Q: The target is the bacterial large ribosomal subunit protein uL24: MHIRKGDIVEVLTGNSSGTRGPVLSVDRKSGKLVVEGVNRVLKHVKRGHPKSPQGGRLQTELAIDASNVALIDPQTNKPTKVSVRVNADGSKDLVARKTGALIRALAPAKK

The starting minibinder is: MSPSQREFFFNYFRQYYRYYRRRGDFSAERLYRLMQRLFPGRGEEVRRLFDRSLDYFRRYLDRQ

Predicted structure:
């Protein structure tokens, strides 16, 4: 899985289909991730909670399956499957599979 | 840039700005370099759109 915290993704399925947002967290073991503004619920939290010290009701994004989101091809503005491109200097890029458009740097040049 | 590419640019800028600004880690220089790489050969157009977007989102999102 090439999606990481801070990536901008689009939701592919469900009530939030078509919604875009940054990835807030990734659980690589379960293959789930949390996207800001997606799958939000109200939870009752106790006093002392870091995000609601008084307690009460707090909107919290629940995790969704990583298969239900995609990175976005900048050239087409559409969700896309991705691949890794290894450049001549050894650096790696994450690119859109069909167009080859850069999505982001994956690893810097070694050495 | 096409209308679809400009729509991508604006939406991506918005989400990136919100994410990093809220965490105290926003760098206009880093985002600018990324945008130049995402749209190679479009340097002047990217610069103009970037400057306009940065001004817009500082005014709009920083007031919230």
């Amino acid at each position: 899985m090439h999606i990481r915290k801070g990536d901008i993704v689009e939701v592919l399925t469900g009530n939030s289909s078509g919604t875009r947002g940054p990835v807030l967290s990734v659980d690589r073991k379960s293959g789930k991730l949390v996207v800001e503004g997606v799958n939000r619920v109200l939870k009752h939290v106790k006093r002392g909670h870091p995000k609601s010290p008084q307690g009460g009701r707090l909107q919290t994004e629940l995790a969704i399956d990583a298969s239900n989101v995609a990175l976005i091809d900048p050239q087409t503005n559409k969700p896309t499957k991705v691949s890794v491109r290894v450049n001549a200097d050894g650096s790696k890029d994450l690119v859109a599979r069909k167009t080859g458009a850069l999505i982001r740097a994956l690893a810097p040049a070694k050495k | 840039m096409s209308p679809s590419q400009r729509e991508f640019f604006f939406n991506y800028f918005r989400q990136y700005y919100r994410y990093y600004r809220r965490r105290g880690d926003f760098s206009a220089e880093r985002l600018y370099r990324l945008m130049q790489r995402l749209f190679p050969g479009r340097g002047e157009e990217v610069r103009r759109l970037f400057d306009r977007s940065l001004d817009y989102f500082r005014r709009y999102l920083d007031r919230q």

Where do they meet?

A: On target strands and loops. In the binder's first helix, Gln5 and Phe8 meet the target loop around Pro74, while Tyr12, Gln15 and Tyr19 cover a patch around target Ile8 and Pro22. Binder Leu38 and Phe39 also rest on that loop. Binder Arg22 and Arg37 form salt bridges with target Glu36 and Asp93, respectively. All structures and binding outcomes here are predictions, with no measurements behind them.

Q: Call the best design so far the parent. How does a candidate with the swaps E7L and R22Y fare?

A: It is predicted to bind far worse, with no reliable pose. Binder Glu7 only grazes target Asn77, so the likelier cost is Arg22's salt bridge, which neutral tyrosine cannot make.

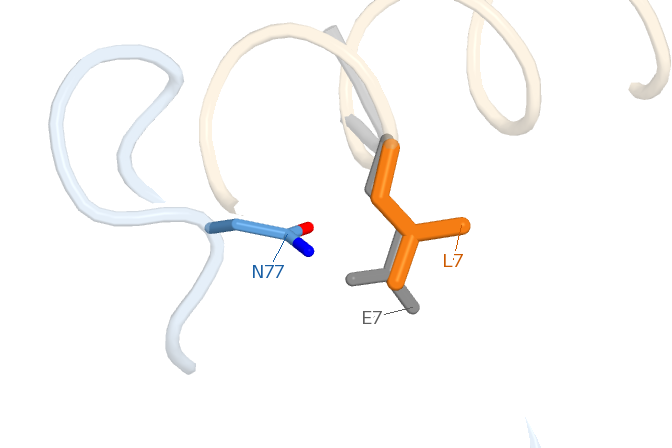
E7L beside target Asn77, with the old side chain gray, the new one orange and the target blue. The close-ups each come from a single predicted structure, whose polar contacts are dashed; the text counts only contacts that most of the models share.

Q: What about Q5L, F8R, Y16E and Y19H?

A: Predicted binding is much weaker, and the placement is uncertain. Leucine cannot keep binder Gln5's side-chain hydrogen bond to target Gln75, and charged arginine probably suits target Ile72 and Pro74 less than phenylalanine does.

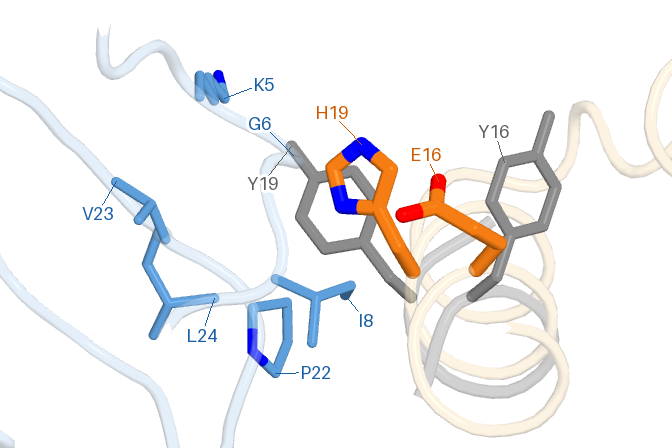
Y19H and Y16E overlaid on the parent's pose, near target Gly6, Ile8 and Pro22.

Q: And Y12F, L34A, R37Y and F39Y?

A: This candidate scores far below the parent and has no dependable pose. Losing binder Arg37's charge pairing with target Asp93 may contribute, but the swaps cannot be separated.

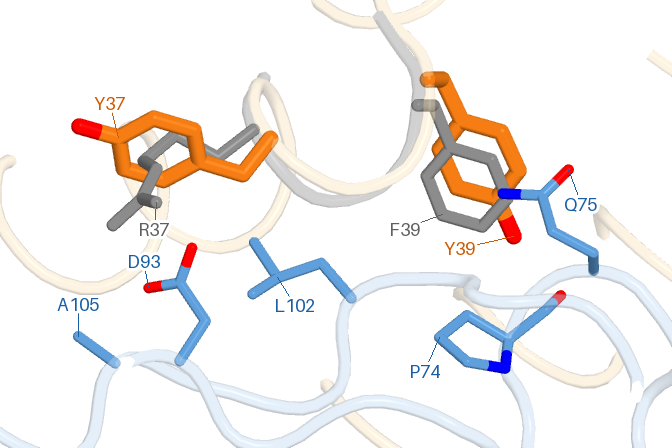
R37Y and F39Y superimposed on the parent's pose, with target Pro74, Gln75 and Asp93.

Q: What comes of Q15W with Y19L?

A: The modelled interaction gets much weaker. Binder Trp15 adds target Gly21 to its packing but loses glutamine's hydrogen bond to the target Arg20 backbone. Binder Leu19 just brushes target Gly6, where tyrosine also covers Pro22 and Leu24, suggesting that this patch needs a broad ring. Binder Arg23 also nears the like-charged target Lys5.

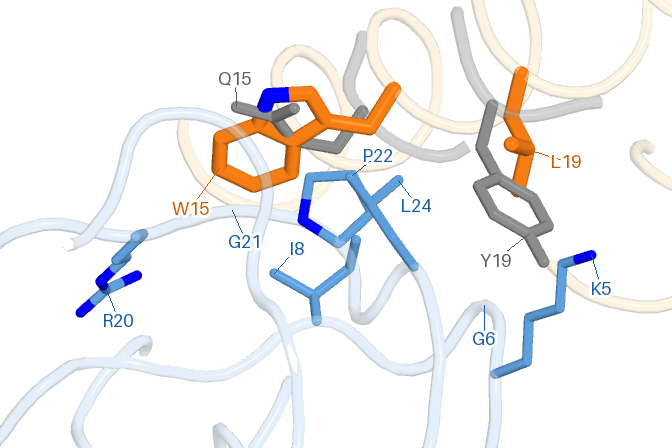
Q15W and Y19L with target Gly6, Arg20, Pro22 and Leu24.

Q: How about F8L, Y20R, R22L and R37Q?

A: Predicted binding is far weaker, with no clear pose. Both binder arginines that pair with target acids become neutral, and leucine offers target Pro74 less surface than phenylalanine. Either could matter.

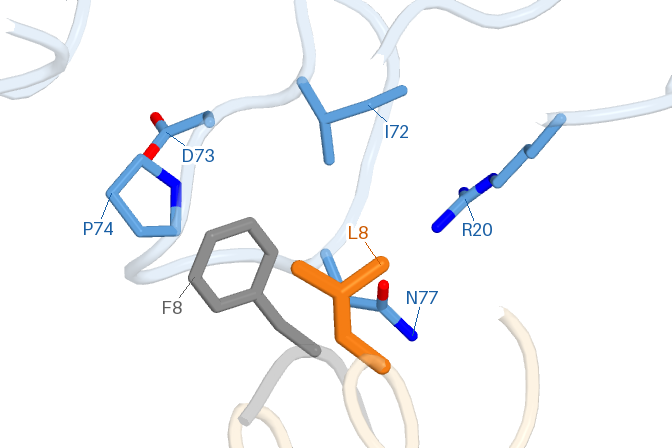
F8L near target Ile72, Pro74 and Asn77.

Q: And E7L with R23Y?

A: It scores well below the parent, without a trustworthy placement. Binder Glu7 and Arg23 only skim target Asn77 and Leu24, respectively, so contacts don't explain this.

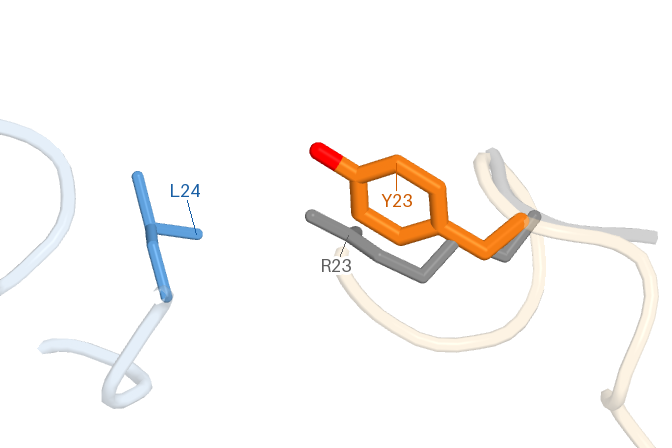
R23Y laid onto the parent's pose beside target Leu24.

Q: What about S4L and R22H?

A: The pair is predicted to bind much worse. Binder Leu4, like serine, hardly meets target Thr76 and Asn77. Binder His22, shorter than arginine and mostly neutral, only grazes target Glu36. The lost salt bridge plausibly outweighs binder Gln15's new packing on target Gly21.

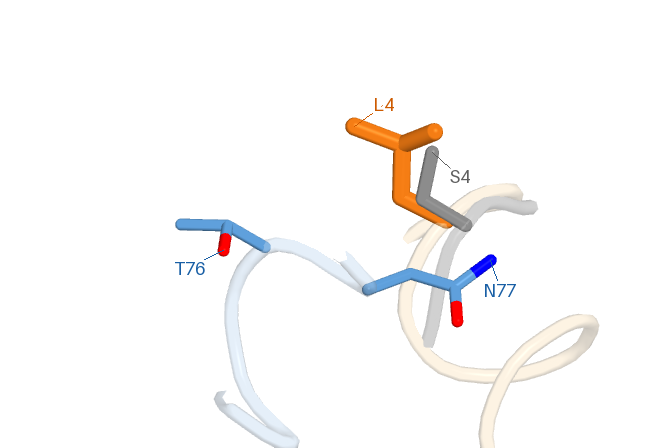
S4L beside target Thr76 and Asn77.

Q: How do Q5H, Y12F, R22T and R37F do?

A: The modelled interaction gets far weaker, and no pose is convincing. Neither threonine nor phenylalanine can pair with the target's Glu36 or Asp93 by charge, a possible cause.

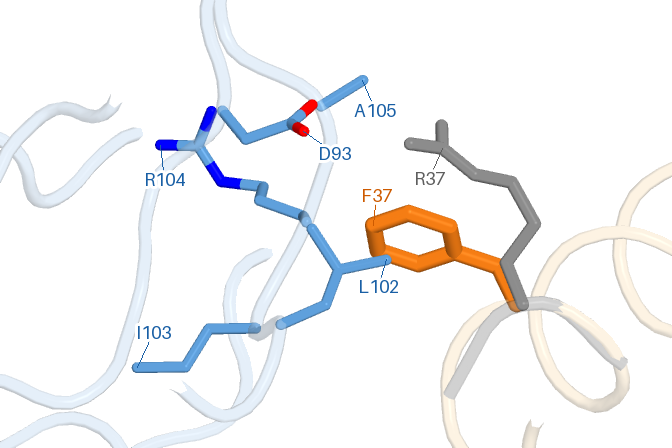
R37F overlaid on the parent's pose near target Asp93 and Leu102.

Q: And S4N with Y19R?

A: This one scores far below the parent, its placement unresolved. Arginine replaces the binder ring lying on target Pro22 and Leu24, and its charge probably suits that nonpolar surface poorly.

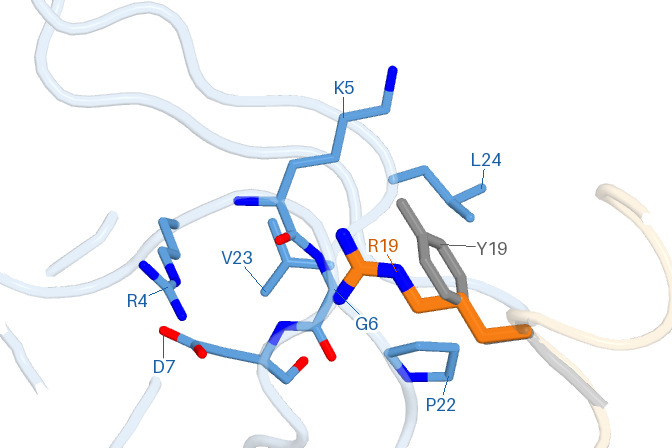
Y19R superimposed on the parent's pose, with target Lys5, Pro22 and Leu24.

Q: What happens with Y19M and R37K?

A: Predicted binding is much weaker, with no reliable pose. Methionine stays hydrophobic but lacks the flat face binder Tyr19 presents to target Pro22. Lysine keeps the charge but lacks arginine's forked tip for target Asp93. Shape may matter at either position.

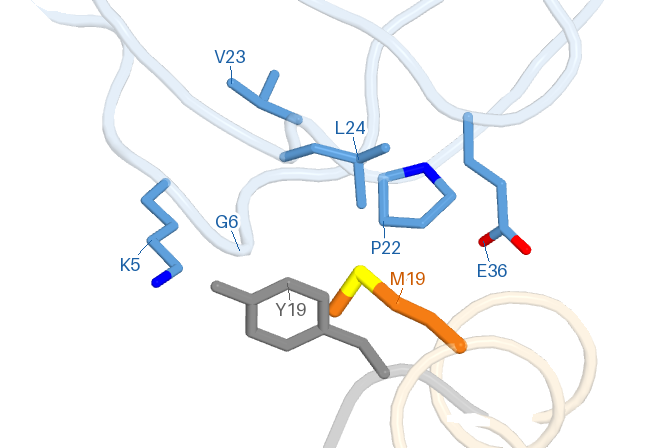
Y19M near target Gly6, Pro22 and Leu24.

Q: How about F8S, Q15Y, L38I and F39I?

A: The candidate is predicted to bind far worse, and it docks differently. Binder Ser8 leaves the target's Pro74 loop to hydrogen-bond with its Gly6 backbone, while binder Tyr15 moves to target Arg104 and Ala105. Binder Ile38 keeps only glancing contacts, and Ile39 shifts to target Ile8. Losing the rings on that loop may release the original pose.

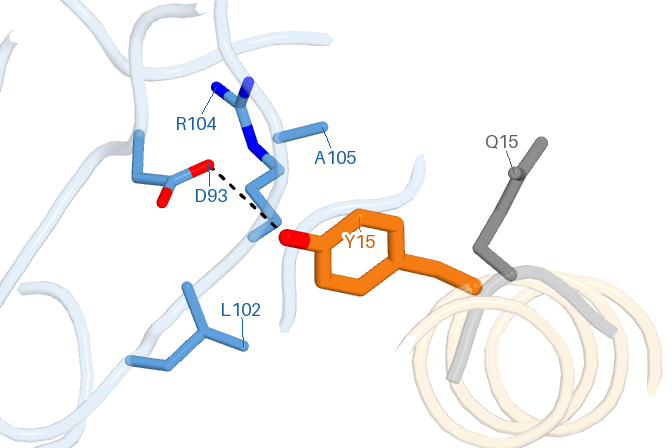
Q15Y near target Arg104 and Ala105, with the old binder laid onto the new pose.

Q: And Q15M with L38I?

A: This pair is predicted to bind better and becomes the parent. Binder Met15 packs on target Ile8, Arg20 and Gly21, giving up glutamine's hydrogen bond and Pro22 contact. Its flexible, nonpolar chain may fit this patch well. Binder Ile38 keeps target Pro74 and Leu102, but here loses Ile103 and the backbone hydrogen bond to Gln75. Neither swap can be credited alone.

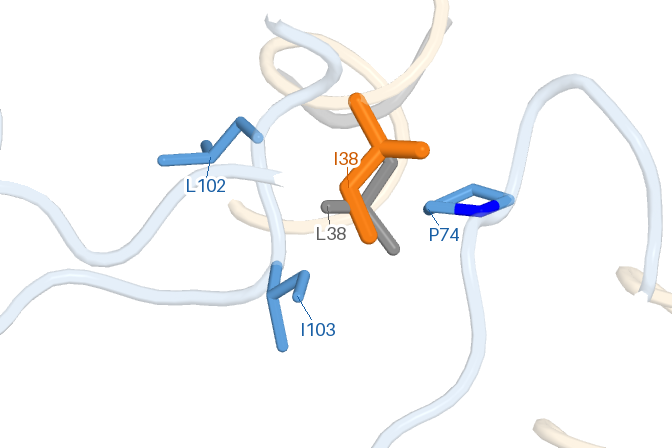
L38I with target Pro74, Leu102 and Ile103.

Q: What about S4M, Q5F, M15I and Y20F?

A: They score far below the new parent, leaving the pose uncertain. Phenylalanine removes the binder's polar group beside target Gln75, and branched isoleucine may not follow methionine's path across target Ile8 and Gly21.

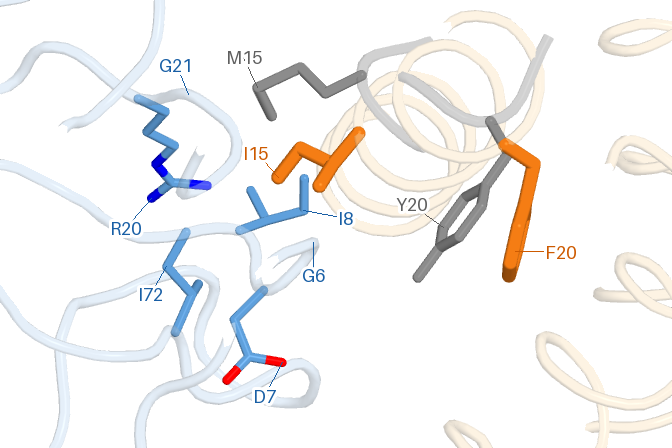
M15I and Y20F overlaid on the parent's pose, near target Gly6, Ile8 and Gly21.

Q: How do F8I, R18E, Y20Q and R37L fare?

A: The modelled interaction gets much weaker, in a different pose. Binder Ile8 leaves the target's Pro74 loop for Leu102, Arg104 and Ala105. Binder Leu37, unable to pair with target Asp93, lands on target Lys5 and Gly6. Binder Glu18 and Gln20 make no lasting contact. The lost ring and salt bridge probably help orient the parent.

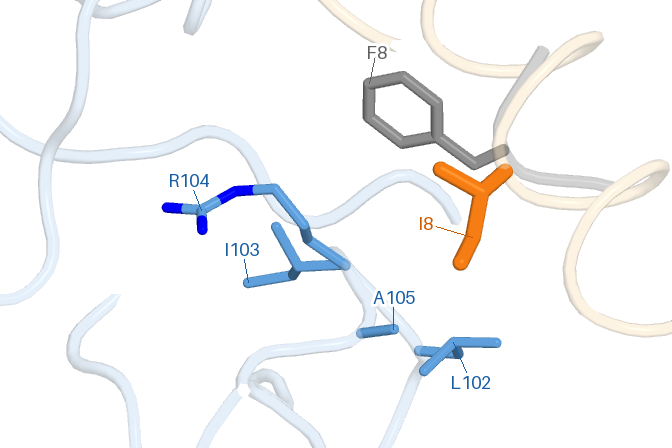
F8I near target Leu102, Arg104 and Ala105, with the old binder laid onto the new pose.

Q: And S2T, Y19F, F39Y and S53Y?

A: Predicted binding is stronger, so all are carried forward. Binder Phe19 keeps tyrosine's packing and adds target Lys5, suggesting that the ring matters more than the hydroxyl. Binder Tyr39 gains a hydrogen bond to the target Pro74 backbone and packs on Gln75. Binder Ser4 and Gln5 gain hydrogen bonds to the same loop, though binder Arg23 approaches target Lys5. Binder Thr2 and Tyr53 make no persistent contact, and no swap's share is isolated.

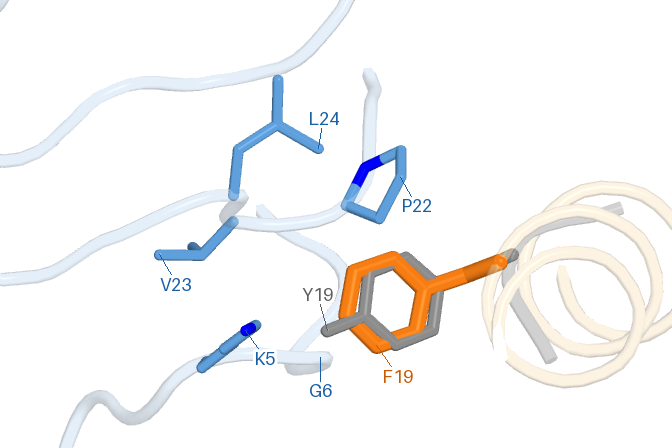
Y19F with target Lys5, Gly6, Pro22 and Leu24.

Q: What about E7D, F8K, Y20E and I38V?

A: It is predicted to bind far worse than this parent, with no dependable pose. Lysine puts a charge where binder Phe8 packs on target Ile72 and Pro74, and valine shortens the side chain against target Leu102. Both may loosen the packing.

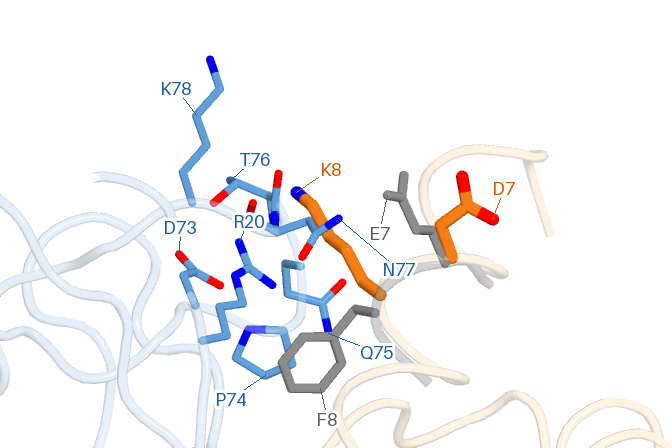
F8K and E7D laid onto the parent's pose, near target Pro74 and Asn77.

Q: Which design is best overall?

A: The one carrying S2T, Q15M, Y19F, L38I, F39Y and S53Y. It has a confident modelled interface and is predicted to bind far better than the start: MTPSQREFFFNYFRMYYRFYRRRGDFSAERLYRLMQRIYPGRGEEVRRLFDRYLDYFRRYLDRQ

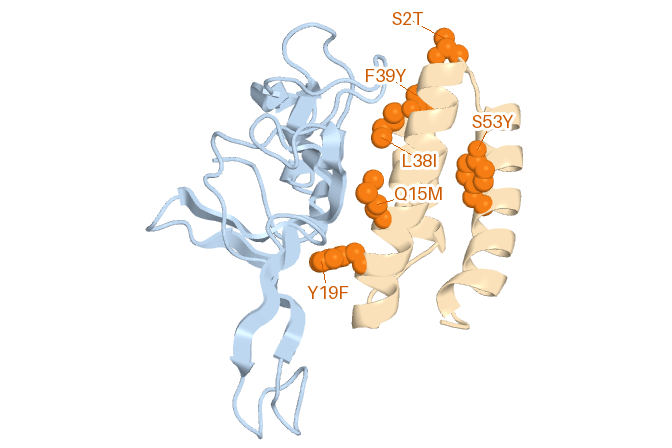
The final complex, target pale blue and binder pale orange, with changed side chains as orange spheres.

Q: What does this target want from a binder?

A: The predictions favor packing on two patches. At the target's Pro74 loop, that means binder Phe8, Ile38 and Tyr39, with Ser4, Gln5 and Tyr39 supplying hydrogen bonds. On the strands around target Ile8 and Pro22, it means aromatic Tyr12, flexible Met15 and a ring such as Phe19. They also favor binder Arg18 and Arg22 opposite target Glu36, and binder Arg37 opposite target Asp93.

They argue against replacing binder Arg22 or Arg37, or putting small, aliphatic or charged side chains at binder positions 8 and 19. Every candidate combines swaps, so these preferences remain inferences.